# Copper chaperone PCu(A)C and a 94-residue minibinder: mutants to predict

The target is the copper chaperone PCu(A)C from Sphingomonadales; the sequence may be one domain of it.

Target sequence: MRIASSLALAAALSALAGCGPSEPASPIAIENAEVRLPAVSGRPGAGYFAITARGAKDTLTGVTAQGAERVELHESMNEGGVMRMEAIAEVPLTPGVRVAFEPGGKHLMLFGVDPALKAGGTIPLTFSFAGAQPVTVQAKLVAPGGGGHSGH

Starting binder, the first template: MRRRRKKYSEEELEKILRETVEAYLKIAENPDYDPEDALLELGDQVQYLFFEEEFPADSINKIVKEEFKKIDNESLRELGEQLFTEEDRERYRR

Backbone model:
């Protein structure tokens, strides 16, 4: 096994790749993607994530979810903020600036969520951009209200 | 004469809102959940009803108050009053 160092190096790189972004060449980083299932049958689910353009400015232009019929980007108004009343058509991405989607702020509304989906699994979300190629991530499926689970 | 097919009936919207608030209050009462996070998510759902379904703000405020009074949980009622104050409800009008 005199060339085991090459195979061991490849295996080590595979293991170490798990601690960083899964694709180091990706121009867009998407983190902590989750979908909260509808609290009431027939009402929309919610989606949250954080997104950063790494090197070139870009624009998030849409999201689709495997398991929902339609996804819209929305922004809720904060108590002292300007009311943004409609779906957001797009989100500018300045390089190195993290944009968070979170309850009470920017969020996804997921319509026609498949009632067979359960907390604990994942669904693919596909993000579309003006510049970059689409990015698909696995979003955690969580219960409405934040996925409360004992022990964690 | 008038264009109106985009709205649910007021009765339908009232039922949707009551069910929604009730569901999120049960979530917020569950000790495994963060009650503030649950009530912020409720706020997102309420904003959708106001802006996309055109449910009147006065009706929303009345129903939210009624549903919060039904719970036997003073801490959650106090948090709801902090998050859904009279000032905040006025902001949703404009």
């Amino acid at each position: 096994m005199r060339i085991a160092s090459s195979l061991a190096l490849a295996a080590a790189l595979s293991a170490l790749a798990g601690c960083g972004p899964s694709e180091p060449a990706s121009p867009i980083a998407i983190e902590n993607a989750e979908v909260r299932l509808p609290a009431v049958s027939g009402r929309p689910g919610a989606g949250y994530f954080a997104i950063t353009a790494r090197g070139a400015k870009d624009t998030l232009t849409g999201v689709t979810a495997q398991g929902a019929e339609r996804v819209e980007l929305h922004e809720s108004m904060n108590e002292g903020g300007v009311m943004r009343m409609e779906a957001i058509a797009e989100v500018p991405l300045t390089p190195g600036v993290r944009v968070a989607f979170e309850p009470g702020g920017k969020h996804l509304m997921l319509f026609g969520v498949d009632p067979a989906l359960k907390a604990g699994g994942t669904i693919p979300l596909t993000f579309s951009f003006a510049g970059a190629q689409p990015v698909t991530v696995q979003a955690k499926l969580v219960a409405p209200g934040g996925g409360g689970h004992s022990g964690h | 004469m008038r264009r109106r097919r985009k709205k649910y009936s007021e009765e339908e919207l009232e039922k949707i809102l009551r069910e929604t608030v009730e569901a999120y209050l049960k979530i917020a009462e569950n000790p495994d959940y963060d009650p503030e996070d649950a009530l912020l998510e409720l706020g997102d759902q309420v904003q959708y009803l106001f802006f996309e379904e055109e449910f009147p703000a006065d009706s929303i405020n009345k129903i939210v108050k009624e549903e919060f009074k039904k719970i036997d949980n003073e801490s959650l009622r106090e948090l709801g009053e902090q998050l859904f104050t009279e000032e905040d409800r006025e902001r949703y009008r404009r």

Every structure and every effect described here is computed with a structure prediction model, not measured in a laboratory.

## 1. Gln45Trp

Q: Gln45 sits on helix 2 of the binder, where its side chain hydrogen-bonds to the backbone of the target's Pro44. The mutation is Gln45Trp. What does a large aromatic ring do here?

A: The predicted effect is neutral, so the template stays as it is. Trp45 gives up the hydrogen bond but lies against the target's Pro44, Gly45, Ala46 and Met109. A plausible reading is that the broad new contact roughly pays for the lost polar one.

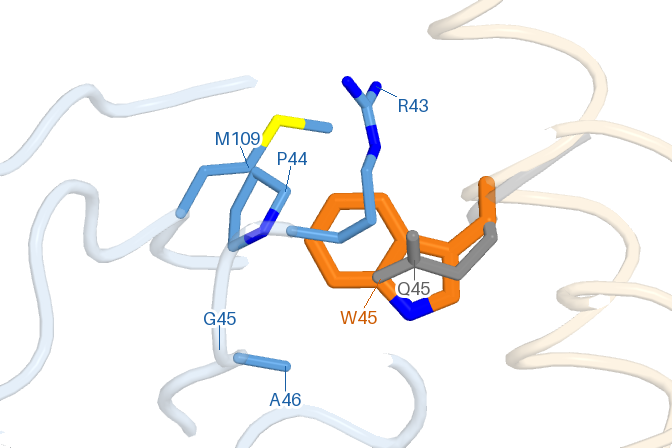
Close-up of Gln45Trp, with the old side chain in gray, the new one in orange and the target's Arg43, Pro44, Gly45, Ala46 and Met109 in blue. These views use one predicted model apiece and draw its polar contacts as dashes; the description keeps to bonds found in a majority of the models.

## 2. Tyr24Phe with Arg94Gln

Q: This mutant carries two mutations. Tyr24Phe is on helix 1, where the tyrosine rests against the target's Ala39. Arg94Gln is at the C-terminal end, where the arginine has no steady contact with the target. How does the pair fare?

A: The pair outperforms the template in silico, and both mutations are carried forward. Phe24 keeps its contact with the target's Ala39 and adds one with Pro144, while Gln94 still touches nothing steadily. Losing a polar hydroxyl may suit these nonpolar neighbors, but this mutant alone cannot divide the credit between the two changes.

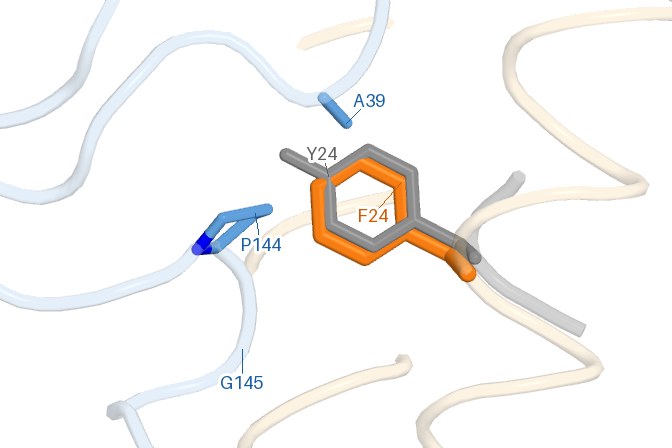
Close-up of Tyr24Phe, with the target's Ala39, Pro144 and Gly145.

## 3. Leu49Ile

Q: Leu49, on helix 2, only grazes the target's Arg43. The mutation Leu49Ile keeps the side chain nonpolar and the same size, changing only its branching. Does so small a change register?

A: It does: the mutant is a better predicted binder, and Ile49 joins the template. Ile49 itself still only grazes Arg43. The visible difference is nearby, where the binder's Glu53 now forms a salt bridge with that same arginine. This added pairing of opposite charges may account for the gain.

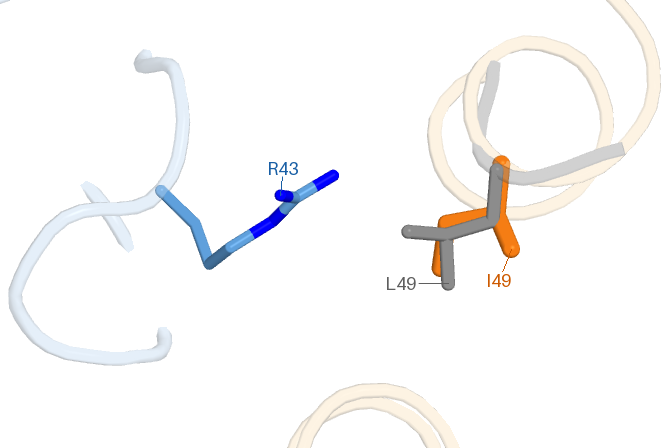
Close-up of Leu49Ile, with the target's Arg43.

## 4. Gly43Ala

Q: Gly43 lies on helix 2 but has no steady contact with the target. The mutation Gly43Ala adds a single methyl group. Is that enough to matter?

A: The calculation sees no real difference, and Gly43 is kept. Ala43 makes no steady contact either, which fits a small change at a position that does not meet the target.

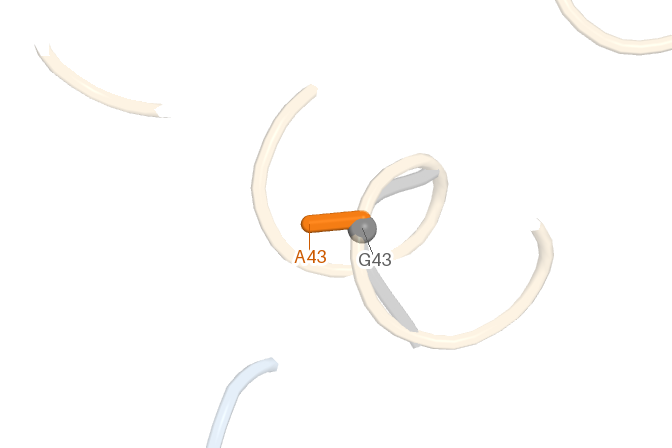
Close-up of Gly43Ala, where no target residue is close enough to be drawn.

## 5. Gln45Leu

Q: Position 45 returns. The template still has Gln45, hydrogen-bonded to the backbone of the target's Pro44. The mutation is now Gln45Leu, nonpolar like tryptophan in part, but much smaller. Does it behave the same way?

A: No. Gln45Leu is strongly disfavored by the calculation, and the template is unchanged. Leu45 touches only the target's Met109. Some contacts appear elsewhere: the binder's Glu41 lies against Arg36, Asp44 hydrogen-bonds to Tyr48, and Gln47 hydrogen-bonds to the backbone of Arg84. They evidently do not compensate. Leucine cannot replace the side-chain hydrogen bond, and it probably covers too little surface to make up for it as tryptophan may.

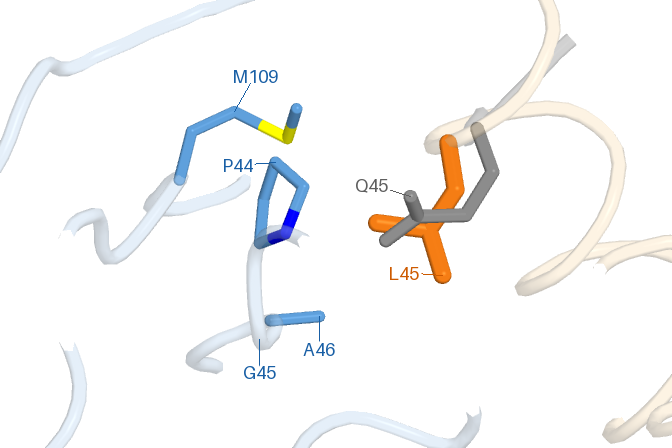
Close-up of Gln45Leu, with the target's Pro44, Gly45, Ala46 and Met109.

## 6. Ile49Tyr

Q: Ile49, now part of the template, grazes the target's Arg43. The mutation Ile49Tyr offers a much larger, aromatic side chain. Would more contact with Arg43 help?

A: The mutant underperforms in silico, so Ile49 remains. Tyr49 does lie more fully against Arg43, yet the extra contact brings no predicted benefit. The likely problem is bulk, at a position where a compact side chain already serves.

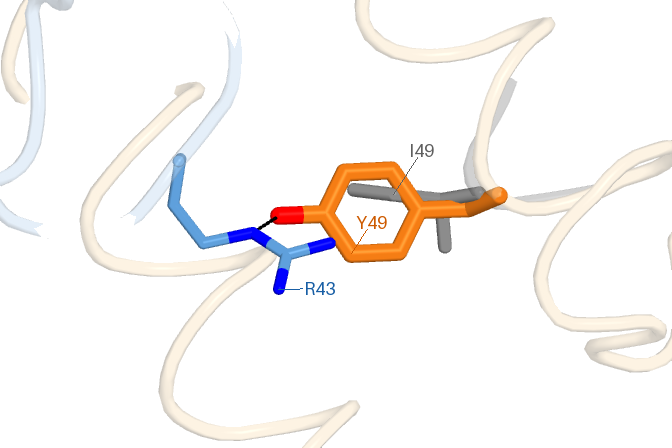
Close-up of Ile49Tyr, with the target's Arg43.

## 7. Asp32Gly

Q: Asp32 is in the loop after helix 1 and makes only marginal contact with the target's Gly148. The mutation Asp32Gly removes the side chain and its negative charge. What follows?

A: The predicted effect is positive, and Gly32 enters the template. Its contact with Gly148 is as marginal as before, so the contacts do not explain the gain. Glycine's flexibility often suits loops, which is one possible reason.

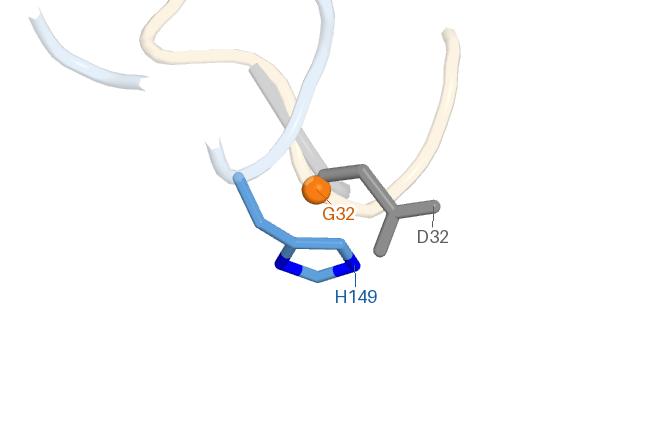
Close-up of Asp32Gly, with the target's His149.

## 8. Gln47Gly with Glu87Pro

Q: Two mutations come together. Gln47Gly is on helix 2, where the glutamine hydrogen-bonds to the target's Ser76 and lies against Ser76, Met83 and Met85. Glu87Pro is on helix 5, where the glutamate has no steady contact with the target. How does the double mutant do?

A: It is a poorer predicted binder, and neither mutation is kept. Gly47 retains only a faint contact with Met85, and the whole pose shifts. The binder's Arg4 loses its salt bridge with Glu72, Phe51 leaves Met83 and Glu52 leaves His74, while Tyr48 gains Pro44 and Phe84 gains Met83. Removing the side chain of Gln47 plausibly hurts, but proline can also disturb a helix, and the two effects are not separated.

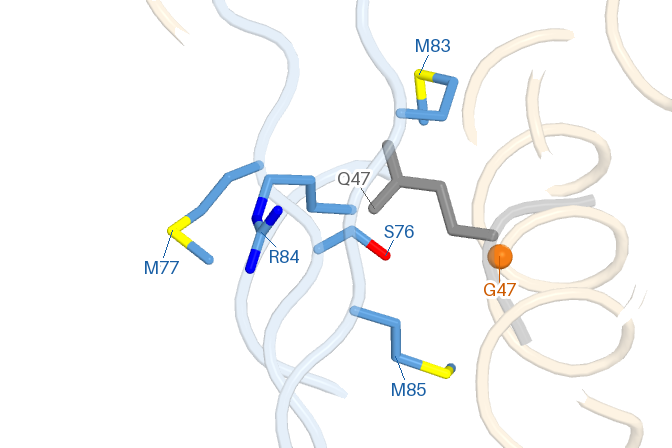
Close-up of Gln47Gly, with the target's Ser76, Met77, Met83, Arg84 and Met85.

## 9. Arg91Tyr

Q: Arg91, on helix 5, has no steady contact with the target. The mutation Arg91Tyr swaps a positive charge for an aromatic ring. Does the ring find a partner?

A: It does not, and the mutant ranks level with the template, which stays in place. Around it, the binder's Asp88 comes to rest against the target's Val82, while Arg4 loses its salt bridge with Glu72. These changes may roughly cancel.

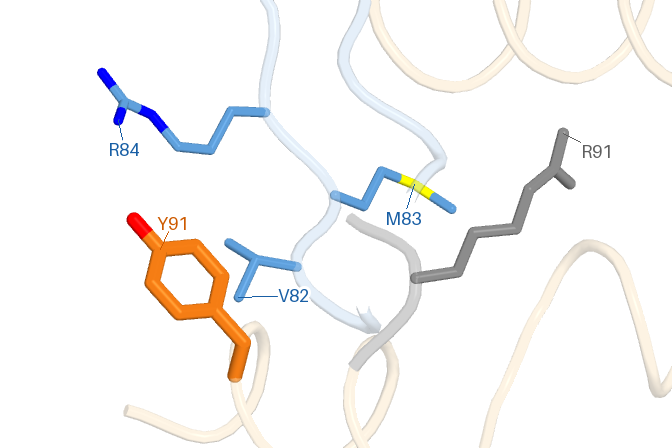
Close-up of Arg91Tyr, the old binder laid onto the new pose, with the target's Val82, Met83 and Arg84.

## 10. Glu87Pro with Glu90Lys

Q: Both mutations are on helix 5, and neither glutamate has a steady contact with the target. Glu87Pro puts in a proline, and Glu90Lys reverses a charge. Can changes away from the interface matter?

A: Apparently so: the pair is disfavored by the calculation, and both glutamates stay. Neither Pro87 nor Lys90 gains a steady contact, so the interface offers no explanation. A disturbed helix is one possibility, though the mutant cannot show which change is responsible.

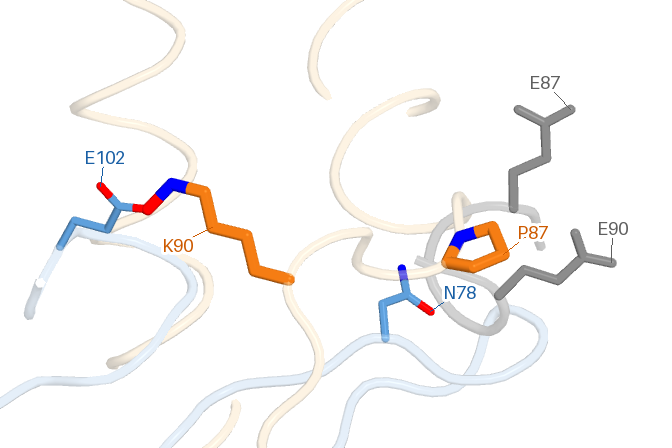
Close-up of Glu87Pro and Glu90Lys, the old binder laid onto the new pose, with the target's Asn78 and Glu102.

## 11. Tyr92Arg

Q: Tyr92 is in the C-terminal loop, against the target's Val82 and Met83. The mutation Tyr92Arg replaces an aromatic ring with a long, charged chain. Can arginine hold this place?

A: The predicted effect is negative, and Tyr92 is retained. Arg92 has no steady contact with the target. The binder's Phe51 also leaves Met83, and Arg4 loses its salt bridge with Glu72. A charged side chain is probably a poor match for a nonpolar patch of valine and methionine.

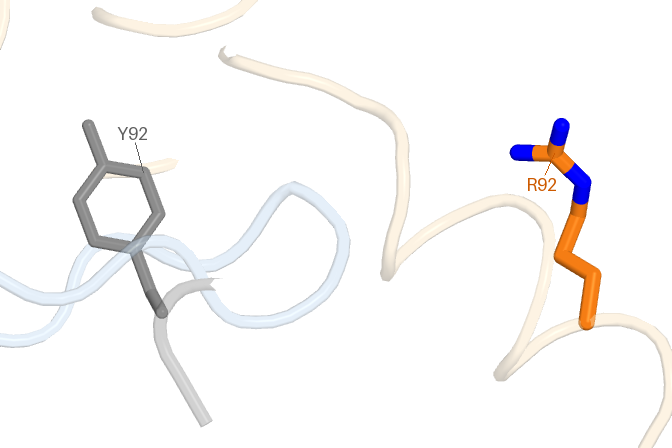
Close-up of Tyr92Arg, the old binder laid onto the new pose, where no target residue is close enough to be drawn.

## 12. Gln45Leu, in the newer template

Q: Gln45Leu is tried again, now with Gly32 in the template. Gln45 still hydrogen-bonds to the backbone of the target's Pro44. Does the new background change the result?

A: Not its direction. The mutant is again a poorer predicted binder, though the drop is less severe than before, and Gln45 stays. Leu45 once more touches only Met109. The binder also loses Arg4's salt bridge with Glu72, Phe51's contact with Met83 and Glu52's with His74. The same inference holds: leucine gives up a polar contact for too little in return.

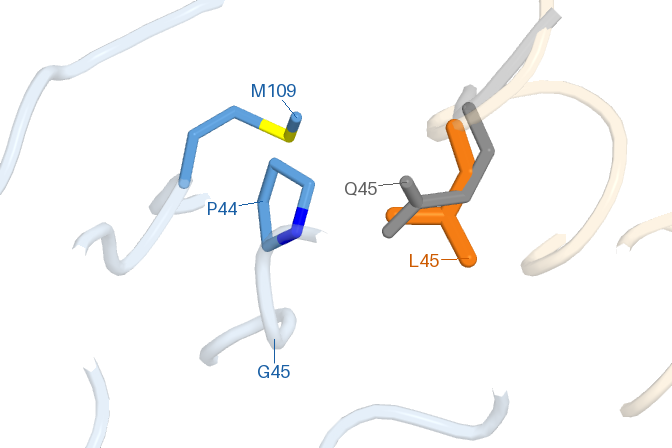
Close-up of Gln45Leu in the newer template, with the target's Pro44, Gly45 and Met109.

## 13. Asp44Trp with Arg91Leu

Q: Asp44, on helix 2, hydrogen-bonds to the target's Ser76 and to the backbone of Gly104, and lies against His107. Arg91, on helix 5, has no steady contact. The mutations are Asp44Trp and Arg91Leu. Can a large ring take over from a small acid?

A: This double mutant falls far below the template in the calculation, and neither mutation is adopted. Trp44 gathers many contacts, with Ala46, Met85, His107 and Met109 plus a hydrogen bond to Tyr48, but the pose shifts. The binder's Glu41 loses its hydrogen bond to the backbone of Gly145, Tyr48 leaves His74 and Arg4 loses Glu72. Tryptophan is probably too bulky for the aspartate's place, although Leu91, which touches nothing steadily, is not ruled out as a contributor.

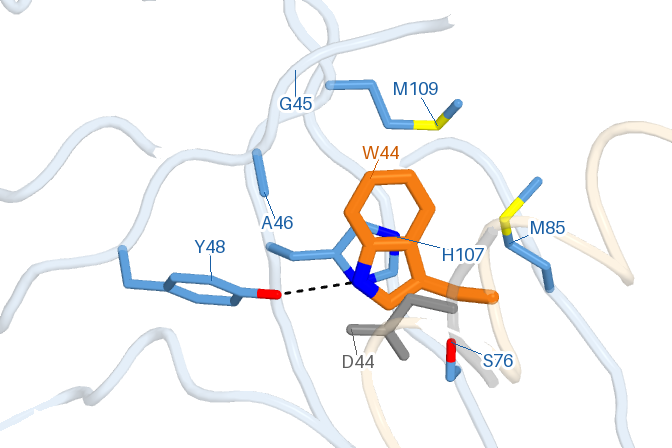
Close-up of Asp44Trp, with the target's Gly45, Ala46, Tyr48, Ser76, Met85, His107 and Met109.

## 14. Phe24Asn

Q: Phe24, on helix 1, rests against the target's Ala39. The mutation Phe24Asn brings in a smaller, polar side chain. How much depends on the ring?

A: A great deal, it seems: Phe24Asn is heavily disfavored, and Phe24 stays. The model no longer settles on a trustworthy binding pose, so no new contacts can be read. Asparagine lacks the nonpolar surface that phenylalanine offers to Ala39, which is the likely reason.

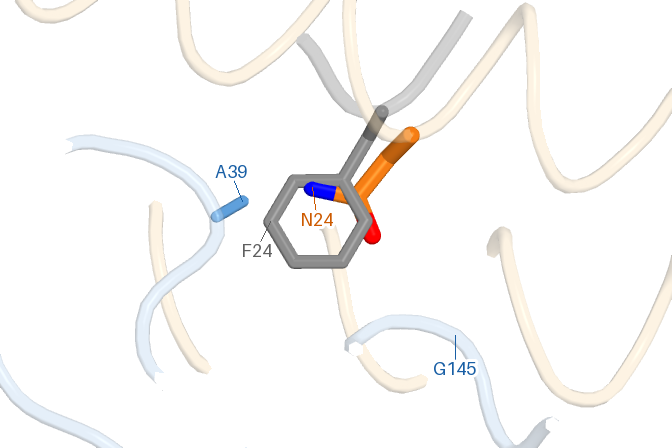
Close-up of Phe24Asn, with the target's Ala39 and Gly145.

## 15. Phe24Tyr

Q: The mutation Phe24Tyr restores the starting residue, alone this time, in the current template. Phe24 touches the target's Ala39, and tyrosine differs only by a hydroxyl. Does that one group count?

A: It does, since the mutant underperforms the template, though far less drastically than the asparagine mutant. Tyr24 still rests against Ala39, and the binder's Ile27 gains Gly145, but Arg4 loses its salt bridge with Glu72. The polar hydroxyl may be less welcome beside a nonpolar alanine. Here the preference for phenylalanine is isolated, which supports its share in the earlier paired gain.

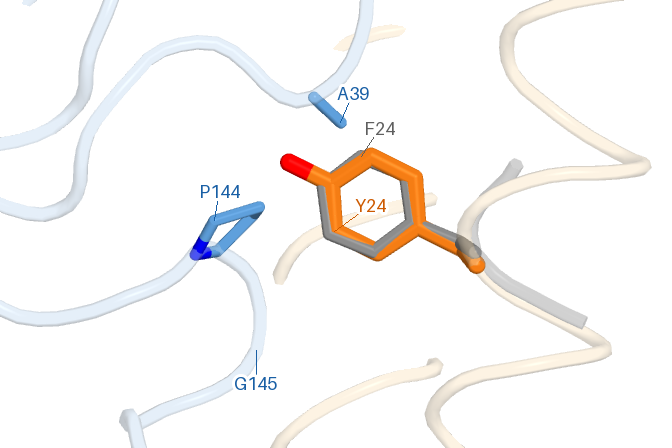
Close-up of Phe24Tyr, with the target's Ala39, Pro144 and Gly145.

## 16. Glu41Trp

Q: Glu41, on helix 2, forms a salt bridge with the target's Arg36, lies against it, and hydrogen-bonds to the backbone of Gly145. The mutation Glu41Trp trades the acid for a large, uncharged ring. What becomes of the interface?

A: The predicted effect is strongly negative, and Glu41 is kept. No dependable pose emerges, so the contacts of Trp41 cannot be described. Tryptophan has no negative charge to pair with Arg36, which probably explains much of the loss.

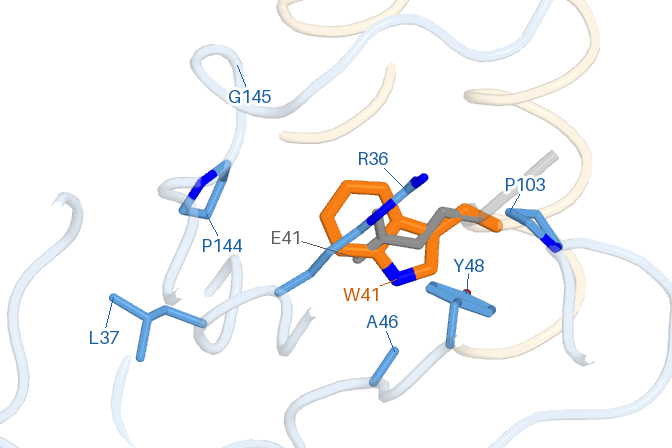
Close-up of Glu41Trp, with the target's Arg36, Leu37, Ala46, Tyr48, Pro103, Pro144 and Gly145.

## The best design

The best design is the template that stands after the last mutant. It differs from the starting binder by Tyr24Phe, Asp32Gly, Leu49Ile and Arg94Gln, and it is a far better predicted binder than the start.

Final binder: MRRRRKKYSEEELEKILRETVEAFLKIAENPGYDPEDALLELGDQVQYIFFEEEFPADSINKIVKEEFKKIDNESLRELGEQLFTEEDRERYRQ

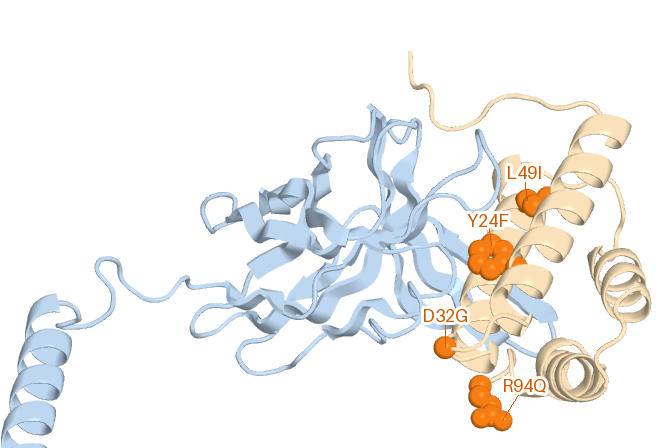
The whole final complex, with the target in pale blue, the binder in pale orange and the side chains that differ from the start as orange spheres.

## What this target wants from a binder

The predictions favor a binder whose helix 2 carries most of the interface, with helix 1 and the C-terminal loop supporting it. Position 41 calls for an acid to meet the target's Arg36; tryptophan there costs the model its pose. Position 24 favors phenylalanine beside Ala39, over tyrosine and far over asparagine. Position 92 favors an aromatic ring over arginine against Val82 and Met83.

At position 45, glutamine's polar contact with the backbone of Pro44 serves well. Tryptophan matches it, but leucine falls short in both templates. Position 49 favors compact isoleucine over leucine and tyrosine, and glycine is preferred to aspartate at position 32, for reasons the contacts leave open.

Two lessons stay tentative because the mutations came in pairs: keep Asp44 near Ser76, Gly104 and His107, and keep Gln47 near Ser76, Met83 and Met85. Proline at position 87 is also best avoided, since both pairs containing it do worse, though it was never tested alone. More contact is not automatically better: Tyr49 and Trp44 both touch more of the target, in mutants that are predicted to bind less well.